Designing a minibinder against a YdhG-like protein

The target was a YdhG-like domain-containing protein from Burkholderiales. Its binding site combined a largely hydrophobic strand surface with surrounding loops and an adjoining helix.

Target sequence: MVTLDEAIKWGHLVYLSNGPVLLIRAEESRVLFGFWRGQRLREMDPLLKPGGKYEMATKEFREGDEVNAVLSRRLAKEAVRLNKTLGDPTKL

Starting 86-residue minibinder: GSSIELEKIKVTLDGDDITVIVNYKDSDGKKKILNVKVKEEGEKLKLVYDKKPEQEWKLDTLLKILIARALDSGKDIESKIKFKIV

Folding the sequences together gives this model.
Amino acid sequence: MVTLDEAIKWGHLVYLSNGPVLLIRAEESRVLFGFWRGQRLREMDPLLKPGGKYEMATKEFREGDEVNAVLSRRLAKEAVRLNKTLGDPTKL
Amino acid sequence: GSSIELEKIKVTLDGDDITVIVNYKDSDGKKKILNVKVKEEGEKLKLVYDKKPEQEWKLDTLLKILIARALDSGKDIESKIKFKIV
Repeated sequence: MVTLDEAIKWGHLVYLSNGPVLLIRAEESRVLFGFWRGQRLREMDPLLKPGGKYEMATKEFREGDEVNAVLSRRLAKEAVRLNKTLGDPTKL
Repeated sequence: GSSIELEKIKVTLDGDDITVIVNYKDSDGKKKILNVKVKEEGEKLKLVYDKKPEQEWKLDTLLKILIARALDSGKDIESKIKFKIV
């Protein structure tokens, strides 16, 4: 059972579960989909690019790019699990 | 440029049917409601809008990510937000 908790932080849609999990940000020419522990998710999705604070990694979508819904679901599920087992990624 | 502001997104799972309702303010500040039907096509989602939204491809991308989370949970999702798409 995954409880949906969202917050708007700094122009981002941020999903929270035992701390921040993922973000979505709409920019002028791209949509960003990122994870606070995204560096650990790169085996599942090599398009996640490390960068930013903590263990963050982010991938971008541009007009015409396809969203893999199965992969997106699996990434979010694993990111939630990591927060549950390791704690808030911003406090370590 | 043209911007919209999302105020609420509701994803309803009703058997095999996935329905999304988006409450937003358009670029003129007018409140609008967008009804979206969702079809699963393999690992992808196809979204059918009742009218053409501003910022369509960005909204489409965002909604697909949110719907993927709803499908994982097996429960309806309602998000009351204030999220601007430019």

The binder laid its first helix across the target's Ile24, Val31, Phe33 and Phe61, while its C-terminal strand lay beside the target's His12 and Ala26. All structures and outcomes here were computed, not measured. Each design was compared with the parent sequence, meaning the best one up to that point.

1. Trp57Leu + Arg69Pro was computed to be strongly unfavorable. In the binder's helix, Trp57 had touched the target's Ser29, Arg30, Val31, Phe61, Arg62 and Glu63, whereas leucine reached only Glu63. Proline, which tends to disrupt helices, gave up Arg69's salt bridge to target Glu6. The pose shifted, and either edit could have been responsible.

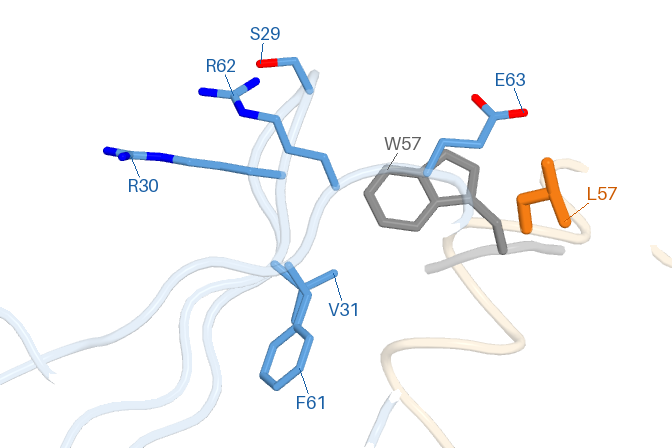
Trp57Leu near target Val31, Phe61 and Glu63, with the old side chain gray, the new one orange and target residues blue. Only one of the repeated predictions is pictured each time, with dashes for its possible hydrogen bonds; the text goes by what most predictions agree on, which may be fewer bonds.

2. Lys58Trp gave a much poorer predicted binder. This helix lysine had hydrogen-bonded to the backbone of target Glu27 and Glu28 and touched Val31. Tryptophan met only Ala26, and the binder moved. A rigid ring probably could not replace a flexible amine reaching into that loop.

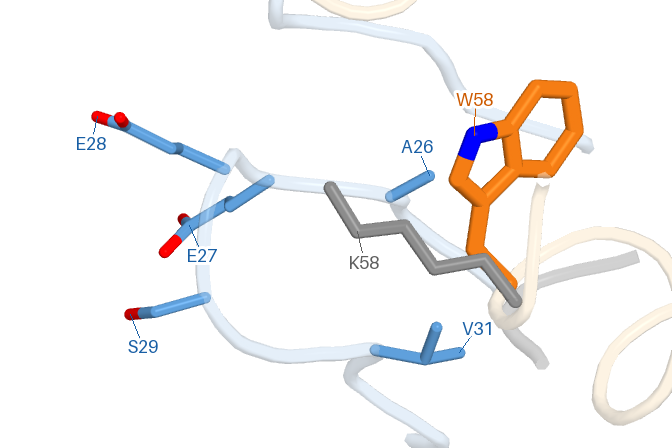
Lys58Trp with target Ala26, Glu27, Glu28 and Val31.

3. Trp57Gln was also strongly unfavorable in the prediction. Glutamine retained only target Glu63, suggesting that a slim polar side chain could not cover the surface that the broad indole had.

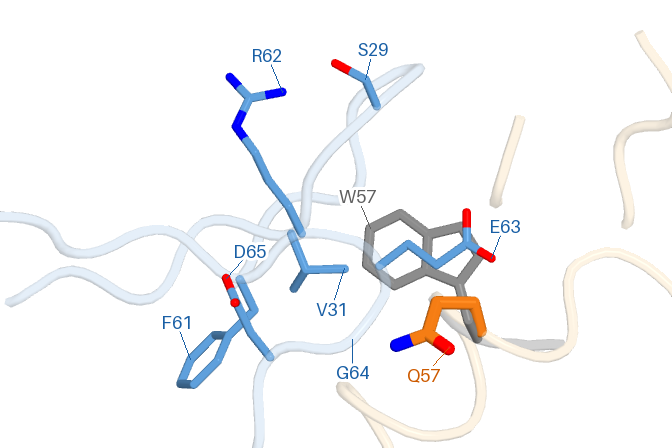
Trp57Gln with target Val31, Phe61, Arg62 and Glu63.

4. Trp57Leu alone made a far poorer predicted binder, and the complex could not be modelled reliably. Leucine is hydrophobic too, so the tryptophan's size and flat shape seemed to matter.

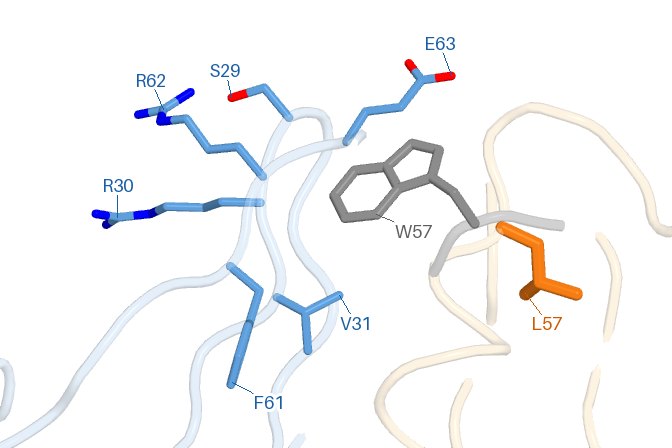
Trp57Leu overlaid on the parent's pose, near target Ser29, Val31 and Phe61.

5. Trp57Leu + Leu62Tyr was computed to be highly unfavorable, with no dependable placement of the binder. Its Leu62 had rested against target Ile24, but since Trp57Leu was damaging by itself, little could be learned about the tyrosine.

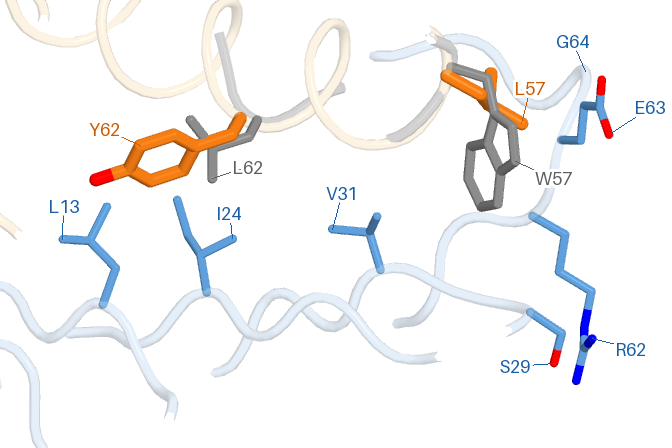
Trp57Leu + Leu62Tyr overlaid on the parent's pose, near target Leu13, Ile24 and Val31.

6. Glu43Gln + Ile85Leu left predicted binding essentially unchanged. In a binder loop, glutamine kept the glutamate's hydrogen bonds to target Asn68 and the Ala69 backbone, so the charge appeared dispensable. On the last strand, Leu85 only grazed target Ala26, which isoleucine had met more firmly. Neither edit was kept.

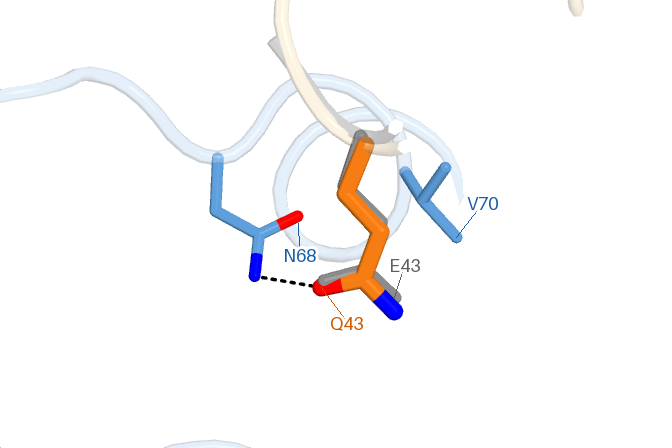
Glu43Gln with target Asn68 and Val70.

7. Glu78His + Phe83Tyr produced a better predicted binder and became the parent sequence. On the last strand, Tyr83 preserved the ring's contacts with target Ile8, His12 and Leu13 and added a hydrogen bond to the Ala26 backbone. His78 just brushed target Glu6, where glutamate had made no lasting contact. The new hydrogen bond was a plausible cause, although the edits were not separated.

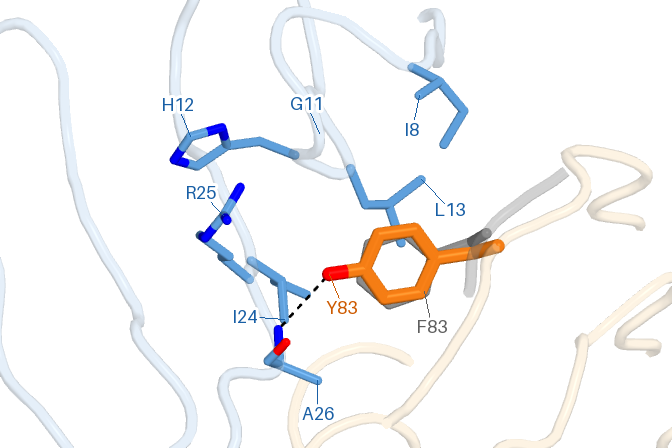
Phe83Tyr with target Ile8, His12, Leu13 and Ala26.

8. Leu45Ile + Ile81Lys was computed to be unfavorable. Strand residue 45 still touched target Ala69. In a binder loop, Lys81 stayed beside target Glu6 and Ile8 but lost the isoleucine's contacts with Ala7 and Leu13. Weaker hydrophobic packing there may have been the cost, though Ile45 could have contributed.

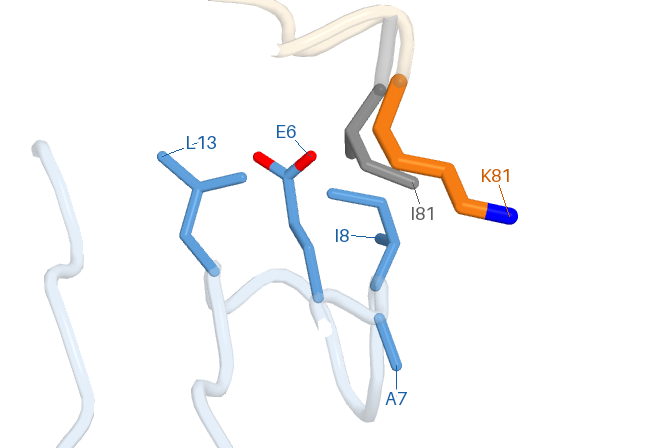
Ile81Lys with target Glu6, Ala7, Ile8 and Leu13.

9. With Ile65Ala, the design was a poorer predicted binder. This helix position still touched target Ile24 and Phe33, but a methyl group presumably filled the hydrophobic space less completely than isoleucine.

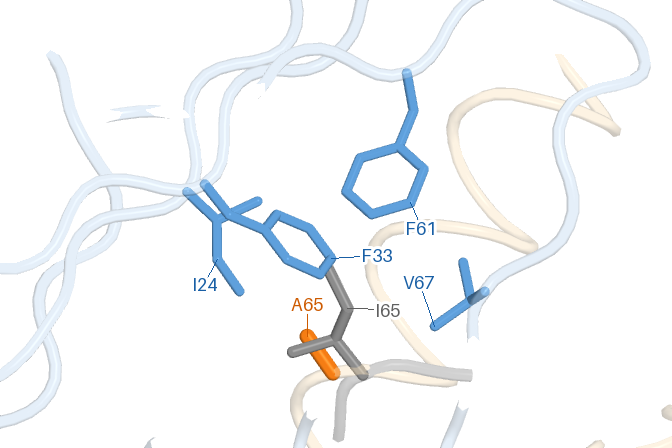
Ile65Ala with target Ile24, Phe33, Phe61 and Val67.

10. Tyr83Glu proved unfavorable in the calculation. The binder shifted, and glutamate hydrogen-bonded to target Tyr15, abandoning the ring's contacts with Ile8, His12 and Leu13 and its bond to Ala26. This patch seemed to suit an aromatic ring better than a carboxylate.

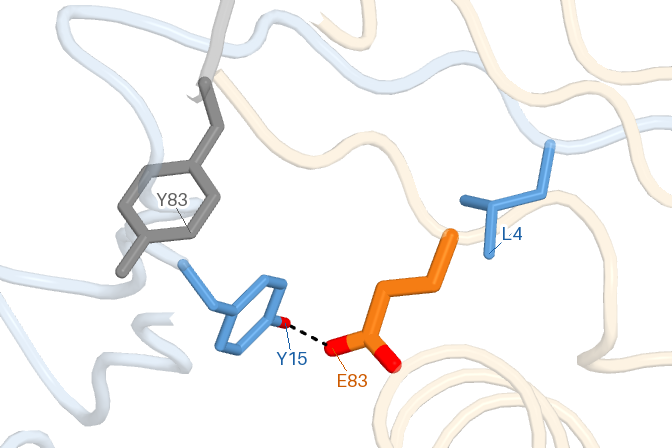
Tyr83Glu near target Leu4 and Tyr15, with the old binder overlaid on the new pose.

11. Val86Pro was computed to be favorable and was carried forward. The binder's terminal valine had only skimmed target Ala26, Glu27 and Glu28, while proline settled against Ala26 and Glu27. Its ring may have steadied the chain end. Further away, binder Leu71 gained a backbone hydrogen bond to target Arg73.

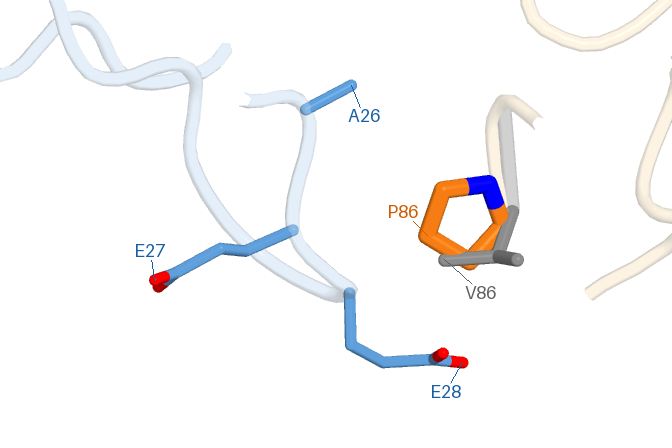
Val86Pro with target Ala26, Glu27 and Glu28.

12. Tyr83Phe + Pro86Val, a double reversion, gave a poorer predicted binder. Phenylalanine lacked the hydrogen bonds that tyrosine had been making to the backbone of target Gly11 and Ala26, and valine kept Glu27 but lost Ala26. Removing the proline might alone have explained the drop, so the hydroxyl's value remained an inference.

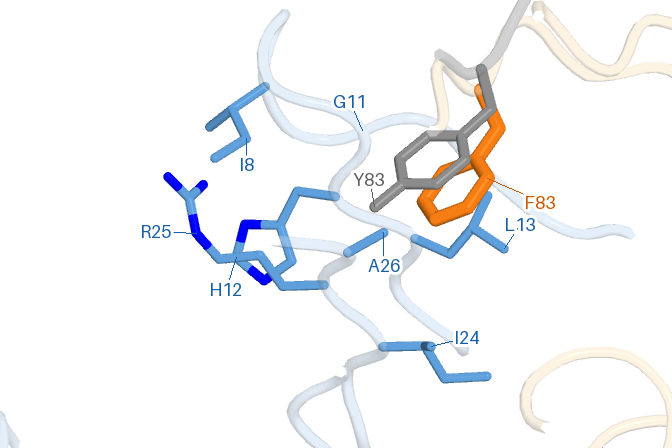
Tyr83Phe with target Gly11, His12, Leu13 and Ala26.

13. The computed effect of Leu66Tyr + Pro86Leu was unfavorable. In the helix, Leu66 had lain against target Leu13 and Ile24, but the bulkier tyrosine met Tyr15 instead. Leu86 made only glancing contact with target Glu27 and Glu28. Both positions lost their earlier packing, and either could have mattered.

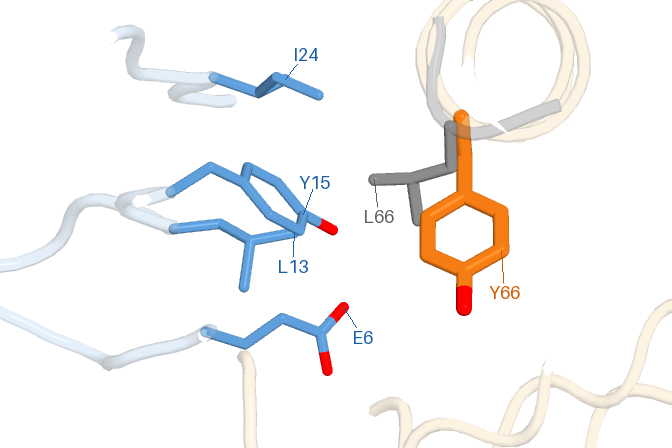
Leu66Tyr with target Leu13, Tyr15 and Ile24.

14. Trp57Leu + Lys75Ser was a much poorer predicted binder, with no trustworthy model of the complex. The binder's loop residue Lys75 had scarcely reached target Met1 and Val2, so losing the tryptophan was again the likely cause.

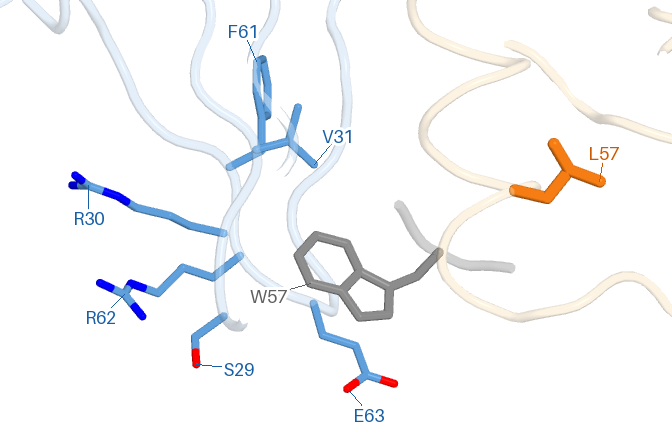
Trp57Leu overlaid on the parent's pose, near target Val31, Phe61 and Arg62.

15. Arg69Met + Asp72Glu was computed to be favorable, and both helix edits entered the parent sequence. By this stage Arg69 touched target Tyr15 without its original salt bridge. Methionine kept Tyr15 and added Leu22, as might suit a flexible nonpolar chain. Glu72, like aspartate, lay against target Arg73 and Lys77, where a negative charge was complementary. Neither edit was tested alone.

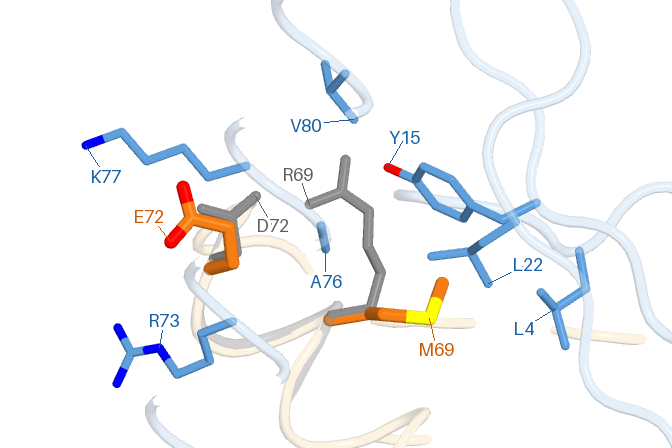
Arg69Met + Asp72Glu with target Tyr15, Leu22, Arg73 and Lys77.

16. Lys58Thr + Met69Trp yielded a far poorer predicted binder. The short threonine kept target Val31 but lost the hydrogen bonds to the Glu27 and Glu28 backbone. Trp69 still touched target Tyr15 and Leu22. As in design 2, losing the lysine was a likely cause, though crowding by tryptophan could not be excluded.

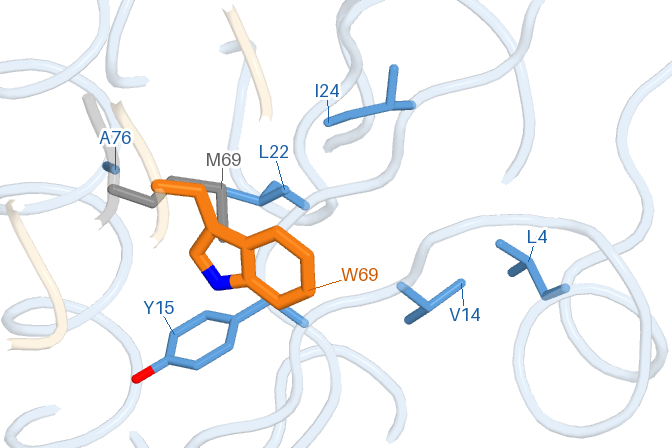
Met69Trp with target Tyr15, Leu22 and Ile24.

17. Val11Ile was computed to be neutral and was not kept. Neither side chain at this position in the binder's first strand made lasting contact with the target.

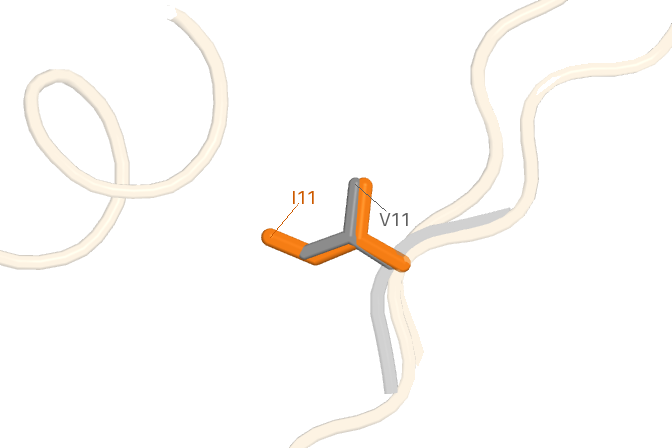
Val11Ile, with no target residue near enough to be drawn.

18. Val48Ile + Ile77Lys made no appreciable difference to predicted binding, and the parent sequence stood. Binder strand position 48 stayed clear of the target. Binder Lys77 formed a salt bridge to target Glu6, where isoleucine had no persistent partner. The contacts did not explain why this brought no gain.

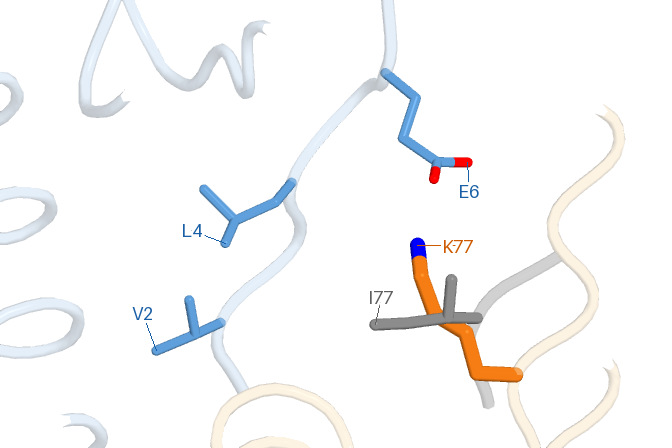
Ile77Lys with target Val2, Leu4 and Glu6.

Design 15 was the best overall, carrying Arg69Met + Asp72Glu + Glu78His + Phe83Tyr + Val86Pro. It was a far better predicted binder than the starting design, with a confidently modelled interface.

Final sequence: GSSIELEKIKVTLDGDDITVIVNYKDSDGKKKILNVKVKEEGEKLKLVYDKKPEQEWKLDTLLKILIAMALESGKDIHSKIKYKIP

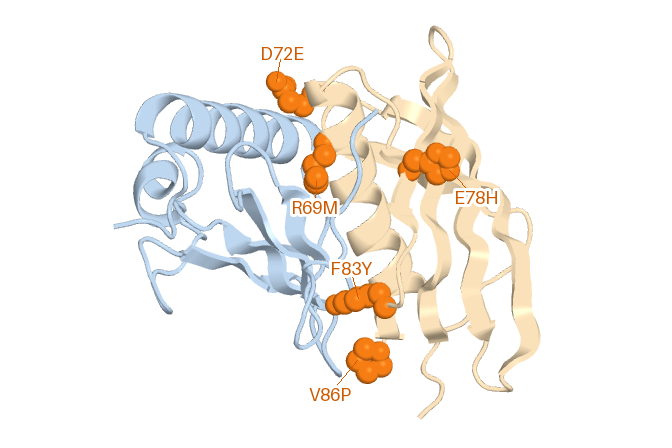
The final complex, with the target pale blue, the binder pale orange and side chains that differ from the start as orange spheres.

Against this target, the predictions favored above all two binder residues: Trp57, a broad ring spanning the target's Val31, Phe61 and neighboring loops, and Lys58, a long donor reaching the backbone of target Glu27 and Glu28. Every design that replaced either was a much poorer predicted binder.

Along the rest of the helix, they favored a full-sized aliphatic residue at 65, against target Ile24 and Phe33, with leucines retained at 62 and 66. Methionine at 69, facing target Tyr15 and Leu22, was favored jointly with glutamate at 72, facing Arg73 and Lys77. Near the binder's C-terminus, the preference was for an aromatic ring at 83, probably best as a tyrosine bonding to the target's backbone, and for proline at 86.

The computed results argued against shrinking binder positions 57 or 65 and against glutamate at 83. Less certainly, since these came in paired edits, they disfavored lysine at 81, tyrosine at 66, and proline or tryptophan at 69.